# Mutating a minibinder against bacterial inosine 5'-monophosphate dehydrogenase

The target is bacterial inosine 5'-monophosphate dehydrogenase.

Target sequence: MRVKMTLEDVLQGKTKGGVVTADESTLMREAVKMMATNNFGALVITSEGRPAGIVTERDVLRQAAQGEGFLNKPVSEVMTRDIVVGRFSDDVEVAKRVMTDKRFRHMPIMQKGKLVGIVSIGDVVRSQLMTIEAEATYLRDYIRGEYG

Starting binder: EELSDEERKERAVNALERIYERNGIEFTDRDRKAFEKLYETYGDDADAFIRAVLRYIYMKLEAEETDEDLDEYGDEDFFEGAAEAAEEYLARQ

Computed backbone of the complex, before any changes:
């Protein structure tokens, strides 16, 4: 029986920043500041303390392409409401497939009813690279040596 | 029982396909062609080949992270770019 990499493992490999959220009435200008100040690619939006949506840098770029008026909108008008949350015990490969199939790049992680982090597709990919590097050493079996 | 170069290349590329599968990465015809070219270029030097393979995989996965569309490259141009990037990486500019 093999132990699969979990979302907890991915989160433990990230920089240990706190989780920052914004209420759904927060204006986009403030959300952008929060994302820029904290180097977040995504911001979880709450309504009455519960996850209600997510705003990403990609969402900001799409809004900005239409002008600066979006900065006066509340995040609730911009956010993606159809979010999928993950748990510490979730299999990384399954989570990646869900992100790819549903075409979202950030998954909030909940543990015991609390938001404990955000996993991006990039975080998953970097975890896969580490595994692939370890496995690539087997390729030596197929190389002809020629040092003599 | 010694294998031909073509047999060794095929086994190396099939091993890479299995690595992709274990890691949940779709192995495409583009990937296969790229790895075949890398083997043809570096397949008598294990360190060079492995570095080139890891660089190619890194570039592919980095493009997914940045939302770059790999379809923007032609198949032939992509393979040339991957080989050039691998050589530049190994030269450690």
């Amino acid at each position: 029986m093999r132990v699969k990499m979990t979302l907890e493992d991915v989160l433990q490999g990230k920089t240990k920043g706190g989780v920052v959220t914004a209420d759904e009435s927060t204006l986009m200008r403030e959300a952008v500041k929060m994302m820029a100040t904290n180097n977040f690619g995504a911001l979880v939006i709450t309504s009455e303390g519960r996850p209600a949506g997510i705003v990403t840098e990609r969402d900001v770029l799409r809004q900005a392409a239409q002008g600066e008026g979006f900065l006066n909108k509340p995040v609730s008008e911009v956010m993606t409401r159809d979010i999928v949350v993950g748990r510490f015990s979730d299999d990384v490969e399954v989570a990646k497939r869900v992100m790819t199939d549903k075409r979202f790049r950030h998954m909030p992680i909940m543990q015991k009813g609390k938001l404990v982090g955000i996993v991006s597709i990039g975080d998953v990919v970097r975890s896969q690279l580490m595994t692939i590097e370890a496995e690539a050493t087997y390729l030596r079996d197929y190389i002809r040596g020629e040092y003599g | 029982e010694e294998l031909s170069d073509e047999e060794r290349k095929e086994r190396a590329v099939n091993a890479l396909e299995r690595i992709y599968e274990r890691n949940g990465i779709e192995f495409t015809d583009r990937d296969r062609k790229a790895f075949e070219k890398l083997y043809e270029t570096y397949g008598d030097d294990a360190d060079a080949f492995i570095r080139a393979v890891l660089r190619y995989i890194y570039m592919k996965l980095e493009a997914e992270e940045t939302d770059e569309d790999l379809d923007e490259y032609g198949d032939e141009d992509f393979f040339e770019g991957a080989a050039e990037a691998a050589e530049e990486y190994l030269a450690r500019q």

All structures and outcomes below were computed from predicted models of the interface, and none were measured.

## Design 1: Asp47Thr and Glu64Tyr

Both mutations fell in the binder's third helix, where Asp47 formed a salt bridge with target Arg140 and Glu64 grazed target Lys96 and Arg105. The pair was predicted to diminish binding, so the starting binder remained the current lead. No reliable binding arrangement emerged. Threonine lacks the charge for a salt bridge, a plausible cost, though the tyrosine may also have contributed.

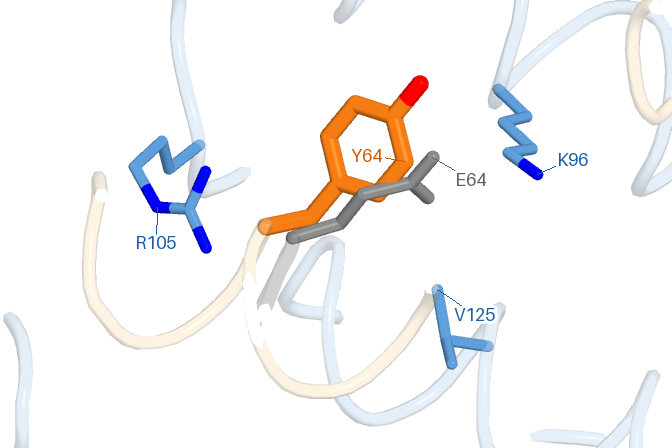
Glu64Tyr is overlaid on the earlier pose near Lys96, Arg105 and Val125, with the old side chain gray, the new one orange and target residues blue. These views use one predicted model apiece and draw its polar contacts as dashes; a bond that most other predictions lack is treated as absent in the text.

## Design 2: Ile19Leu and Leu61Asn

Binder Ile19, in the first helix, rested against target Ile132 and Glu135, while Leu61, in the third, met target Leu129. The modelled interface deteriorated, and both mutations were dropped. The binder could not be placed with confidence. Polar asparagine probably made a poor partner for Leu129, although leucine's different branching at position 19 could also have mattered.

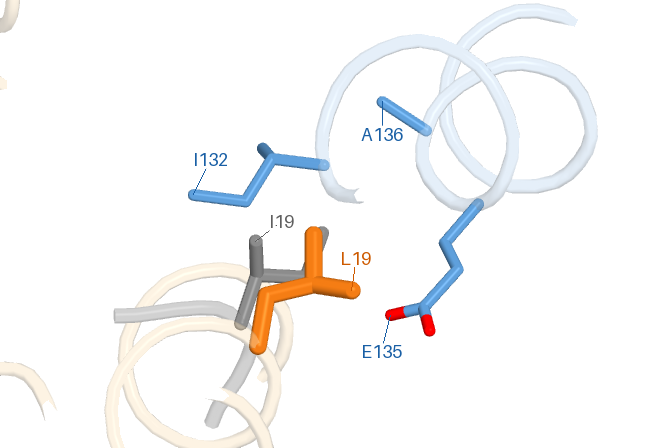
Ile19Leu is shown with target Ile132, Glu135 and Ala136.

## Design 3: Glu64Trp and Tyr73Glu

Binder Glu64 had only marginal contact with target Lys96 and Arg105, and Tyr73, in a loop, had no consistent partner. The result was a large predicted gain, making this the current lead.

Trp64 lay against target Lys96, Ile121, Val124 and Val125 and hydrogen-bonded to Thr100, while Glu73 made no lasting contact. The pose shifted, adding a hydrogen bond from binder Asn23 to target Arg2 and contact between binder Leu61 and target Gln128. Tryptophan was the likelier contributor, since its broad ring can cover nonpolar surface while its NH donates a hydrogen bond.

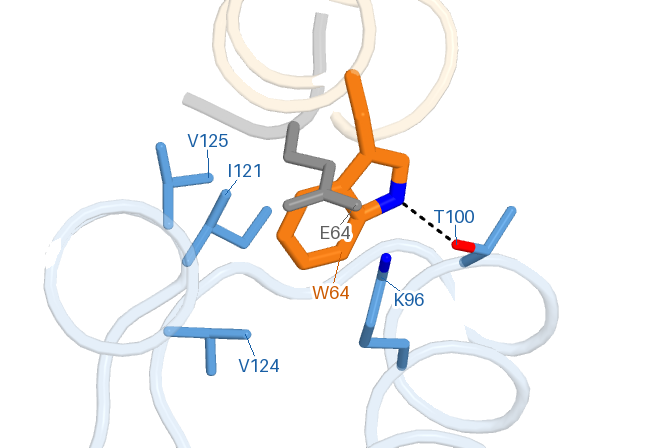
Glu64Trp is shown near target Lys96, Thr100, Ile121, Val124 and Val125, with the old binder overlaid on the new pose.

## Design 4: Asp47Glu and Glu65Ile

In the binder's third helix, Asp47 now bridged target Arg140 and Arg144. Glu65 contacted target Ile121, Gly122 and Val125 and made a backbone hydrogen bond with Arg105. These mutations were expected to hurt and were not kept.

Glu47 held only Arg140, and Ile65 only Val125. The binder shifted, gaining contacts with target Tyr142 but losing those added by Asn23 and Leu61, along with Trp64's hydrogen bond. Keeping the charge at 47 and adding hydrophobicity at 65 apparently could not replace the original geometry.

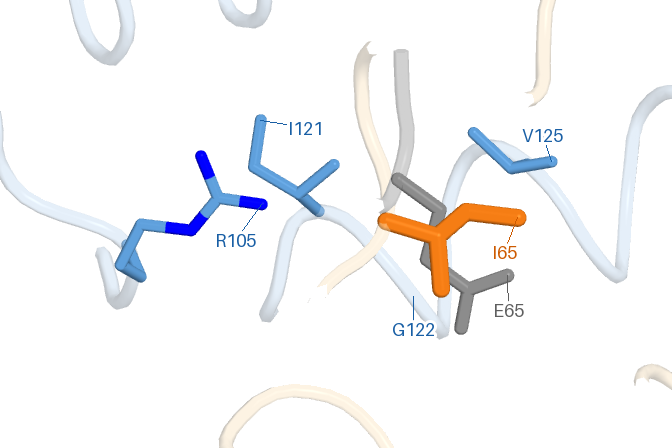
Glu65Ile is shown with target Arg105, Ile121, Gly122 and Val125.

## Design 5: Asp67Tyr and Glu72Asp

These binder loop residues sat at the rim, Asp67 brushing target Arg105 and Glu72 brushing Arg103. A predicted loss followed, leaving the current lead unchanged. Tyr67 still only skimmed Arg105, Asp72 had no stable partner, and binder Glu68 gained a salt bridge with target Arg58. The contacts did not clearly explain the loss, though removing an acid near arginines may have been unfavorable.

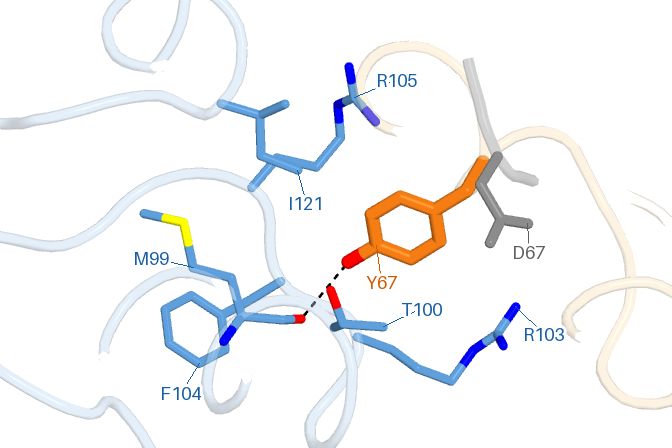
Asp67Tyr is shown near target Thr100, Arg103, Phe104 and Arg105.

## Design 6: Arg22Gln and Ala46Glu

Binder Arg22, in the first helix, formed a salt bridge with target Glu135 and backbone hydrogen bonds with Arg2 and Met5. Ala46, in the third, sat against target Ile143 and Arg144. The modelled interface deteriorated sharply, and the pair was discarded. No dependable pose was found. Glutamine gave up the positive charge, and glutamate put a larger, charged group beside Ile143; either could have been responsible.

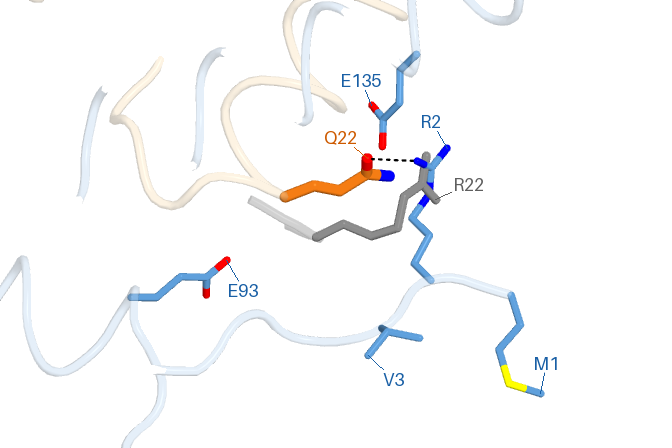
Arg22Gln is shown with target Met1, Arg2, Val3, Glu93 and Glu135.

## Design 7: Asp47Tyr and Ile50Val

Binder Asp47 paired with target Arg140 and Arg144, and Ile50, a helical turn away, touched target Ala136, Leu139 and Arg140. This combination was predicted to diminish binding greatly and was set aside. The binder's placement became uncertain. Losing the acid while shortening its hydrophobic neighbor probably weakened both the electrostatics and the fit of this patch.

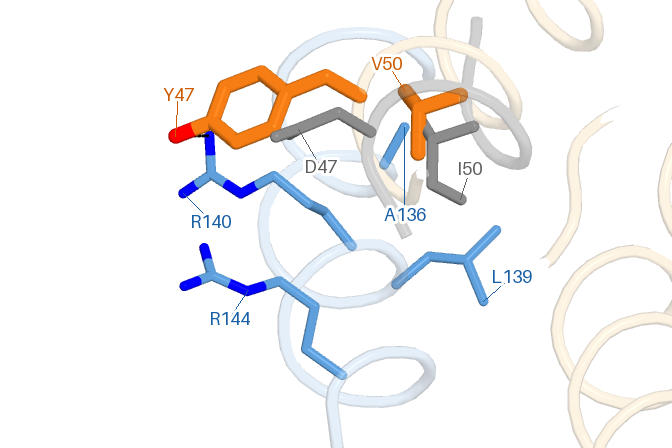
Ile50Val and Asp47Tyr are shown with target Ala136, Leu139, Arg140 and Arg144.

## Design 8: Trp64Glu and Phe79Leu

Binder Trp64 covered the target patch around Ile121, Val124 and Val125, whereas loop residue Phe79 had no regular contact. The outcome was a large predicted loss, so the current lead stood.

Glu64 made a salt bridge with target Lys96 and a backbone hydrogen bond with Arg105, but the nonpolar contacts disappeared, as did binder Leu61's contact with target Gln128. Leu79 stayed unengaged. Together with design 3, this suggested that covering the patch mattered more than pairing charges, though neither design changed position 64 alone.

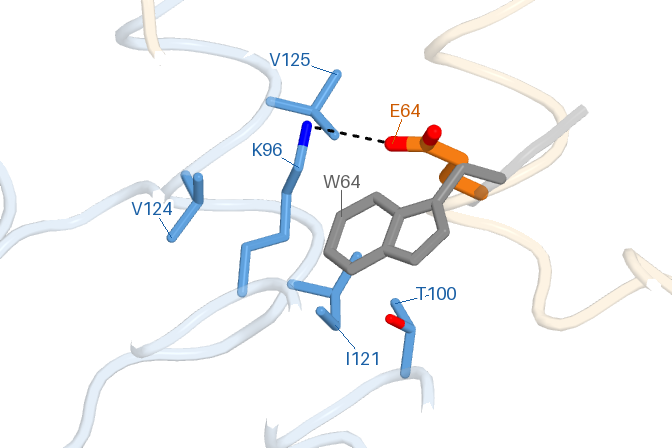
Trp64Glu is shown with target Lys96, Thr100, Ile121, Val124 and Val125.

## Design 9: Tyr58Glu and Leu61Phe

Both third-helix binder residues leaned on target Leu129, with Leu61 also reaching Val125 and Gln128. The mutations were expected to hurt substantially and were not carried forward.

Glu58 still met Leu129, but Phe61 retained only Val125. The pose moved, breaking hydrogen bonds from binder Arg22 and Asn23 to the target's N-terminus and separating binder Trp64 from target Val124. The bulkier ring may have displaced the helix, and a charge beside Leu129 may have added to the cost.

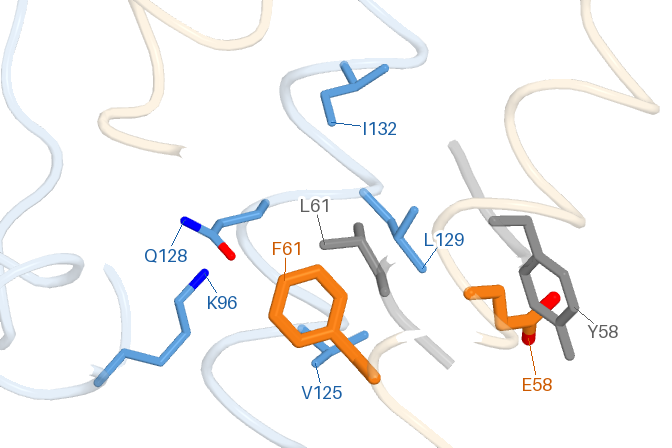
Leu61Phe and Tyr58Glu are shown near target Val125, Gln128, Leu129 and Ile132.

## Design 10: Arg8Met and Ala82Gly

Neither Arg8, in the binder's first helix, nor Ala82, in a loop, touched the target consistently. The modelled interface improved, and this design became the current lead.

Met8 just reached target Tyr142, and Gly82 had no steady partner. Elsewhere, binder Asp67 gained a backbone hydrogen bond with target Arg105, while binder Ala85 and Leu90 met target Val94 and Lys102, respectively. Glycine's flexibility may have let the binder's C-terminal region settle, but the mutated residues' own contacts explained little.

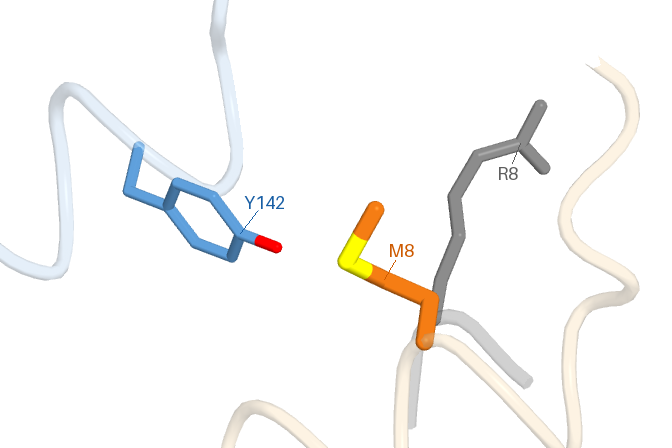
Arg8Met is shown with target Tyr142.

## Design 11: Arg11Met and Ile25Val

Binder Arg11, in the first helix, hydrogen-bonded to target Tyr142, and Ile25, in the following loop, lay against target Gln128. The pair was predicted to boost binding and was kept in the current lead.

Met11 rested against Tyr142, while Val25 lightly touched target Glu93, Gln128 and Ile132. Binder Gly24 gained a backbone hydrogen bond with Gln128, although the binder's Glu26 lost a salt bridge with target Arg97 and its Ala85 left target Val94. Methionine suits aromatic neighbors, and the smaller valine may have let the loop approach more closely.

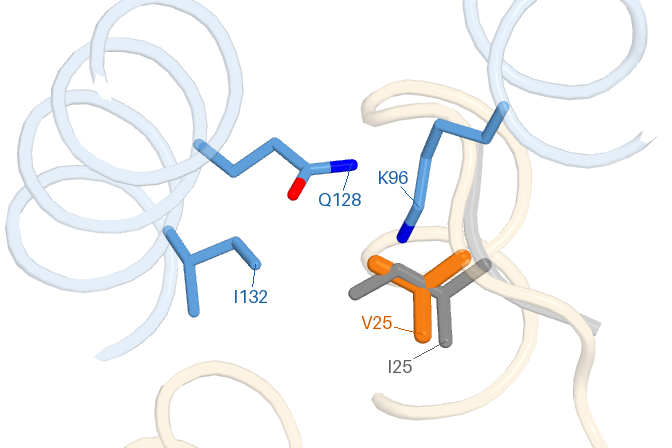
Ile25Val is shown with target Lys96, Gln128 and Ile132.

## Design 12: Phe79Arg and Leu90Arg

Binder Phe79 remained without a regular partner in its loop, while Leu90, in the fourth helix, nestled against target Val84, Val98 and Lys102. A predicted loss meant that neither mutation was kept. Neither arginine engaged the target consistently, and binder Arg92 came close to the like-charged target Arg97. Extra positive charge probably suited this partly nonpolar, partly basic surface poorly.

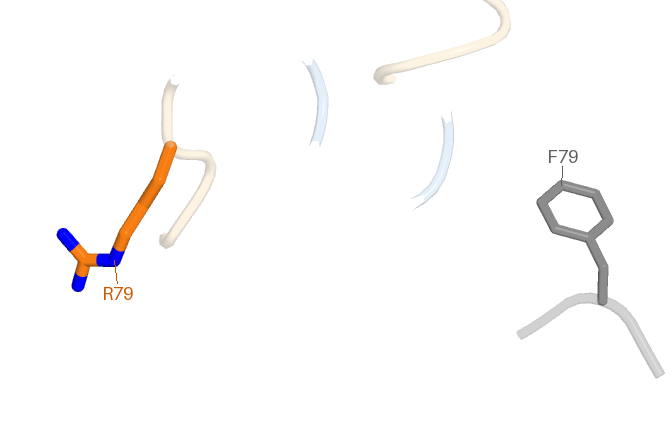
Phe79Arg is shown with the old binder overlaid on the new pose and no target residue close enough to draw.

## Design 13: Asn23Ser and Asp71Val

Binder Asn23, ending the first helix, hydrogen-bonded to target Arg2, Glu135 and, through a backbone bond, Gln128, while touching Thr131 and Ile132. Loop residue Asp71 formed a salt bridge with target Arg105. The modelled interface deteriorated markedly, and the current lead was retained.

Ser23 kept Thr131 and Ile132 but none of the hydrogen bonds, and Val71 disengaged. Binder Arg22 also lost target Met1 and Met5. Serine was probably too short to replace the amide, though the lost salt bridge could share the blame.

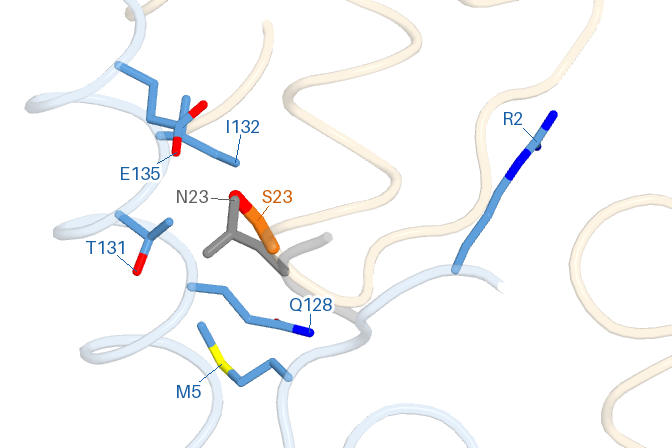
Asn23Ser is shown with target Arg2, Gln128, Thr131, Ile132 and Glu135.

## Design 14: Glu21Asp and Gly81Trp

Binder Glu21, in the first helix, skimmed target Lys4, and loop residue Gly81 had no persistent contact. These mutations were expected to hurt and were dropped. Asp21 gained a salt bridge with Lys4, but Trp81 found no partner, and binder Tyr89 lost its packing with target Asp90, Val94 and Val98. Replacing glycine may have restricted the loop that positions the fourth helix.

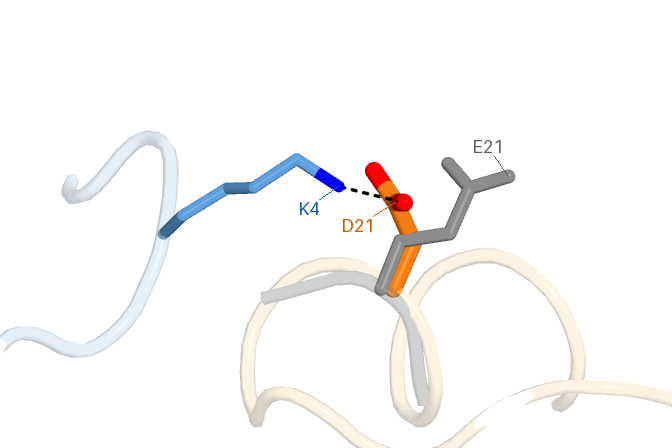
Glu21Asp is shown with target Lys4.

## Design 15: Asn23Ser and Gly24Tyr

Binder Asn23 linked target Arg2, Gln128 and Glu135, and the adjoining loop residue Gly24 made a backbone hydrogen bond with Gln128. The predicted loss was large, and the pair was rejected. No trustworthy arrangement emerged. Serine presumably again shed hydrogen bonds, and tyrosine may have strained a turn suited to glycine.

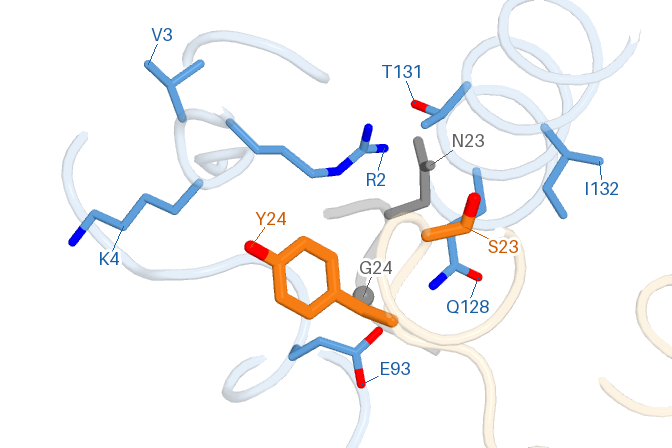
Asn23Ser and Gly24Tyr are shown near target Arg2, Gln128, Thr131 and Ile132.

## Design 16: Leu61Ser and Gln93Ile

Binder Leu61, in the third helix, contacted target Gln128 and Leu129. The binder's terminal Gln93 touched target Val84 and hydrogen-bonded to the Val85 backbone. The pair was predicted to diminish binding severely and was not kept. The pose could not be reliably assigned. Serine offers little nonpolar surface, and isoleucine's side chain cannot hydrogen-bond, so both plausibly contributed.

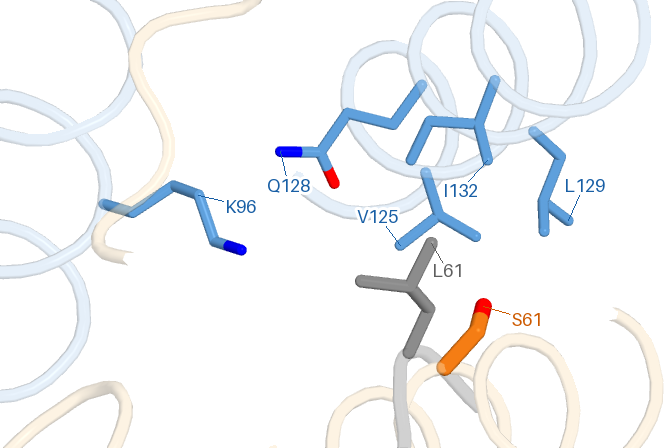
Leu61Ser is overlaid on the earlier pose near target Val125, Gln128, Leu129 and Ile132.

## The overall best design

Design 11 ranked best, carrying Arg8Met, Arg11Met, Ile25Val, Glu64Trp, Tyr73Glu and Ala82Gly. It had a confidently modelled interface and a large predicted gain over the start.

Final binder: EELSDEEMKEMAVNALERIYERNGVEFTDRDRKAFEKLYETYGDDADAFIRAVLRYIYMKLEAWETDEDLDEEGDEDFFEGGAEAAEEYLARQ

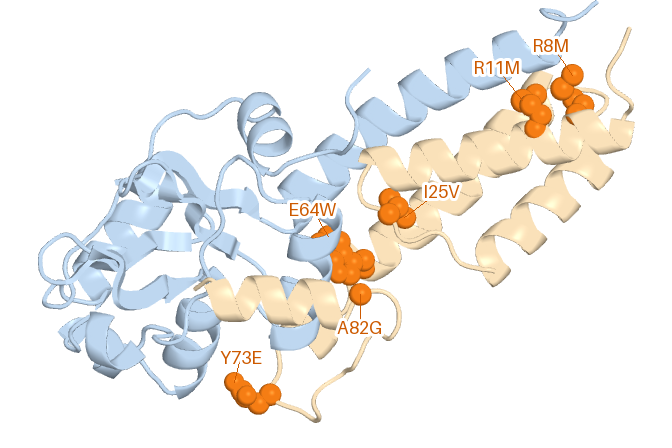
The final complex is shown with the target pale blue, the binder pale orange and side chains that differ from the start as orange spheres.

## What this target wants from a binder

Because mutations came in pairs, individual preferences remain inferences. The predictions favored nonpolar coverage of the target helix running from Ile121 to Arg144, supplied by binder Met11, Ile19, Ala46, Ile50, Tyr58, Leu61 and especially Trp64. Fit appeared to matter too, since designs with smaller, polar or aromatic replacements for Leu61 all lost ground.

Around that core, the predictions favored binder Asp47 facing target Arg140 and Arg144, Glu65 and Asp71 near target Arg105, Arg22 opposite target Glu135, and Asn23's hydrogen-bonding amide. Binder Tyr89 and Leu90 covered a further patch around target Val98.

They disfavored putting charges against nonpolar patches, shortening well-connected side chains, and replacing loop glycines 24 and 81 with bulky rings. A new salt bridge was not enough for a predicted gain when existing packing was lost.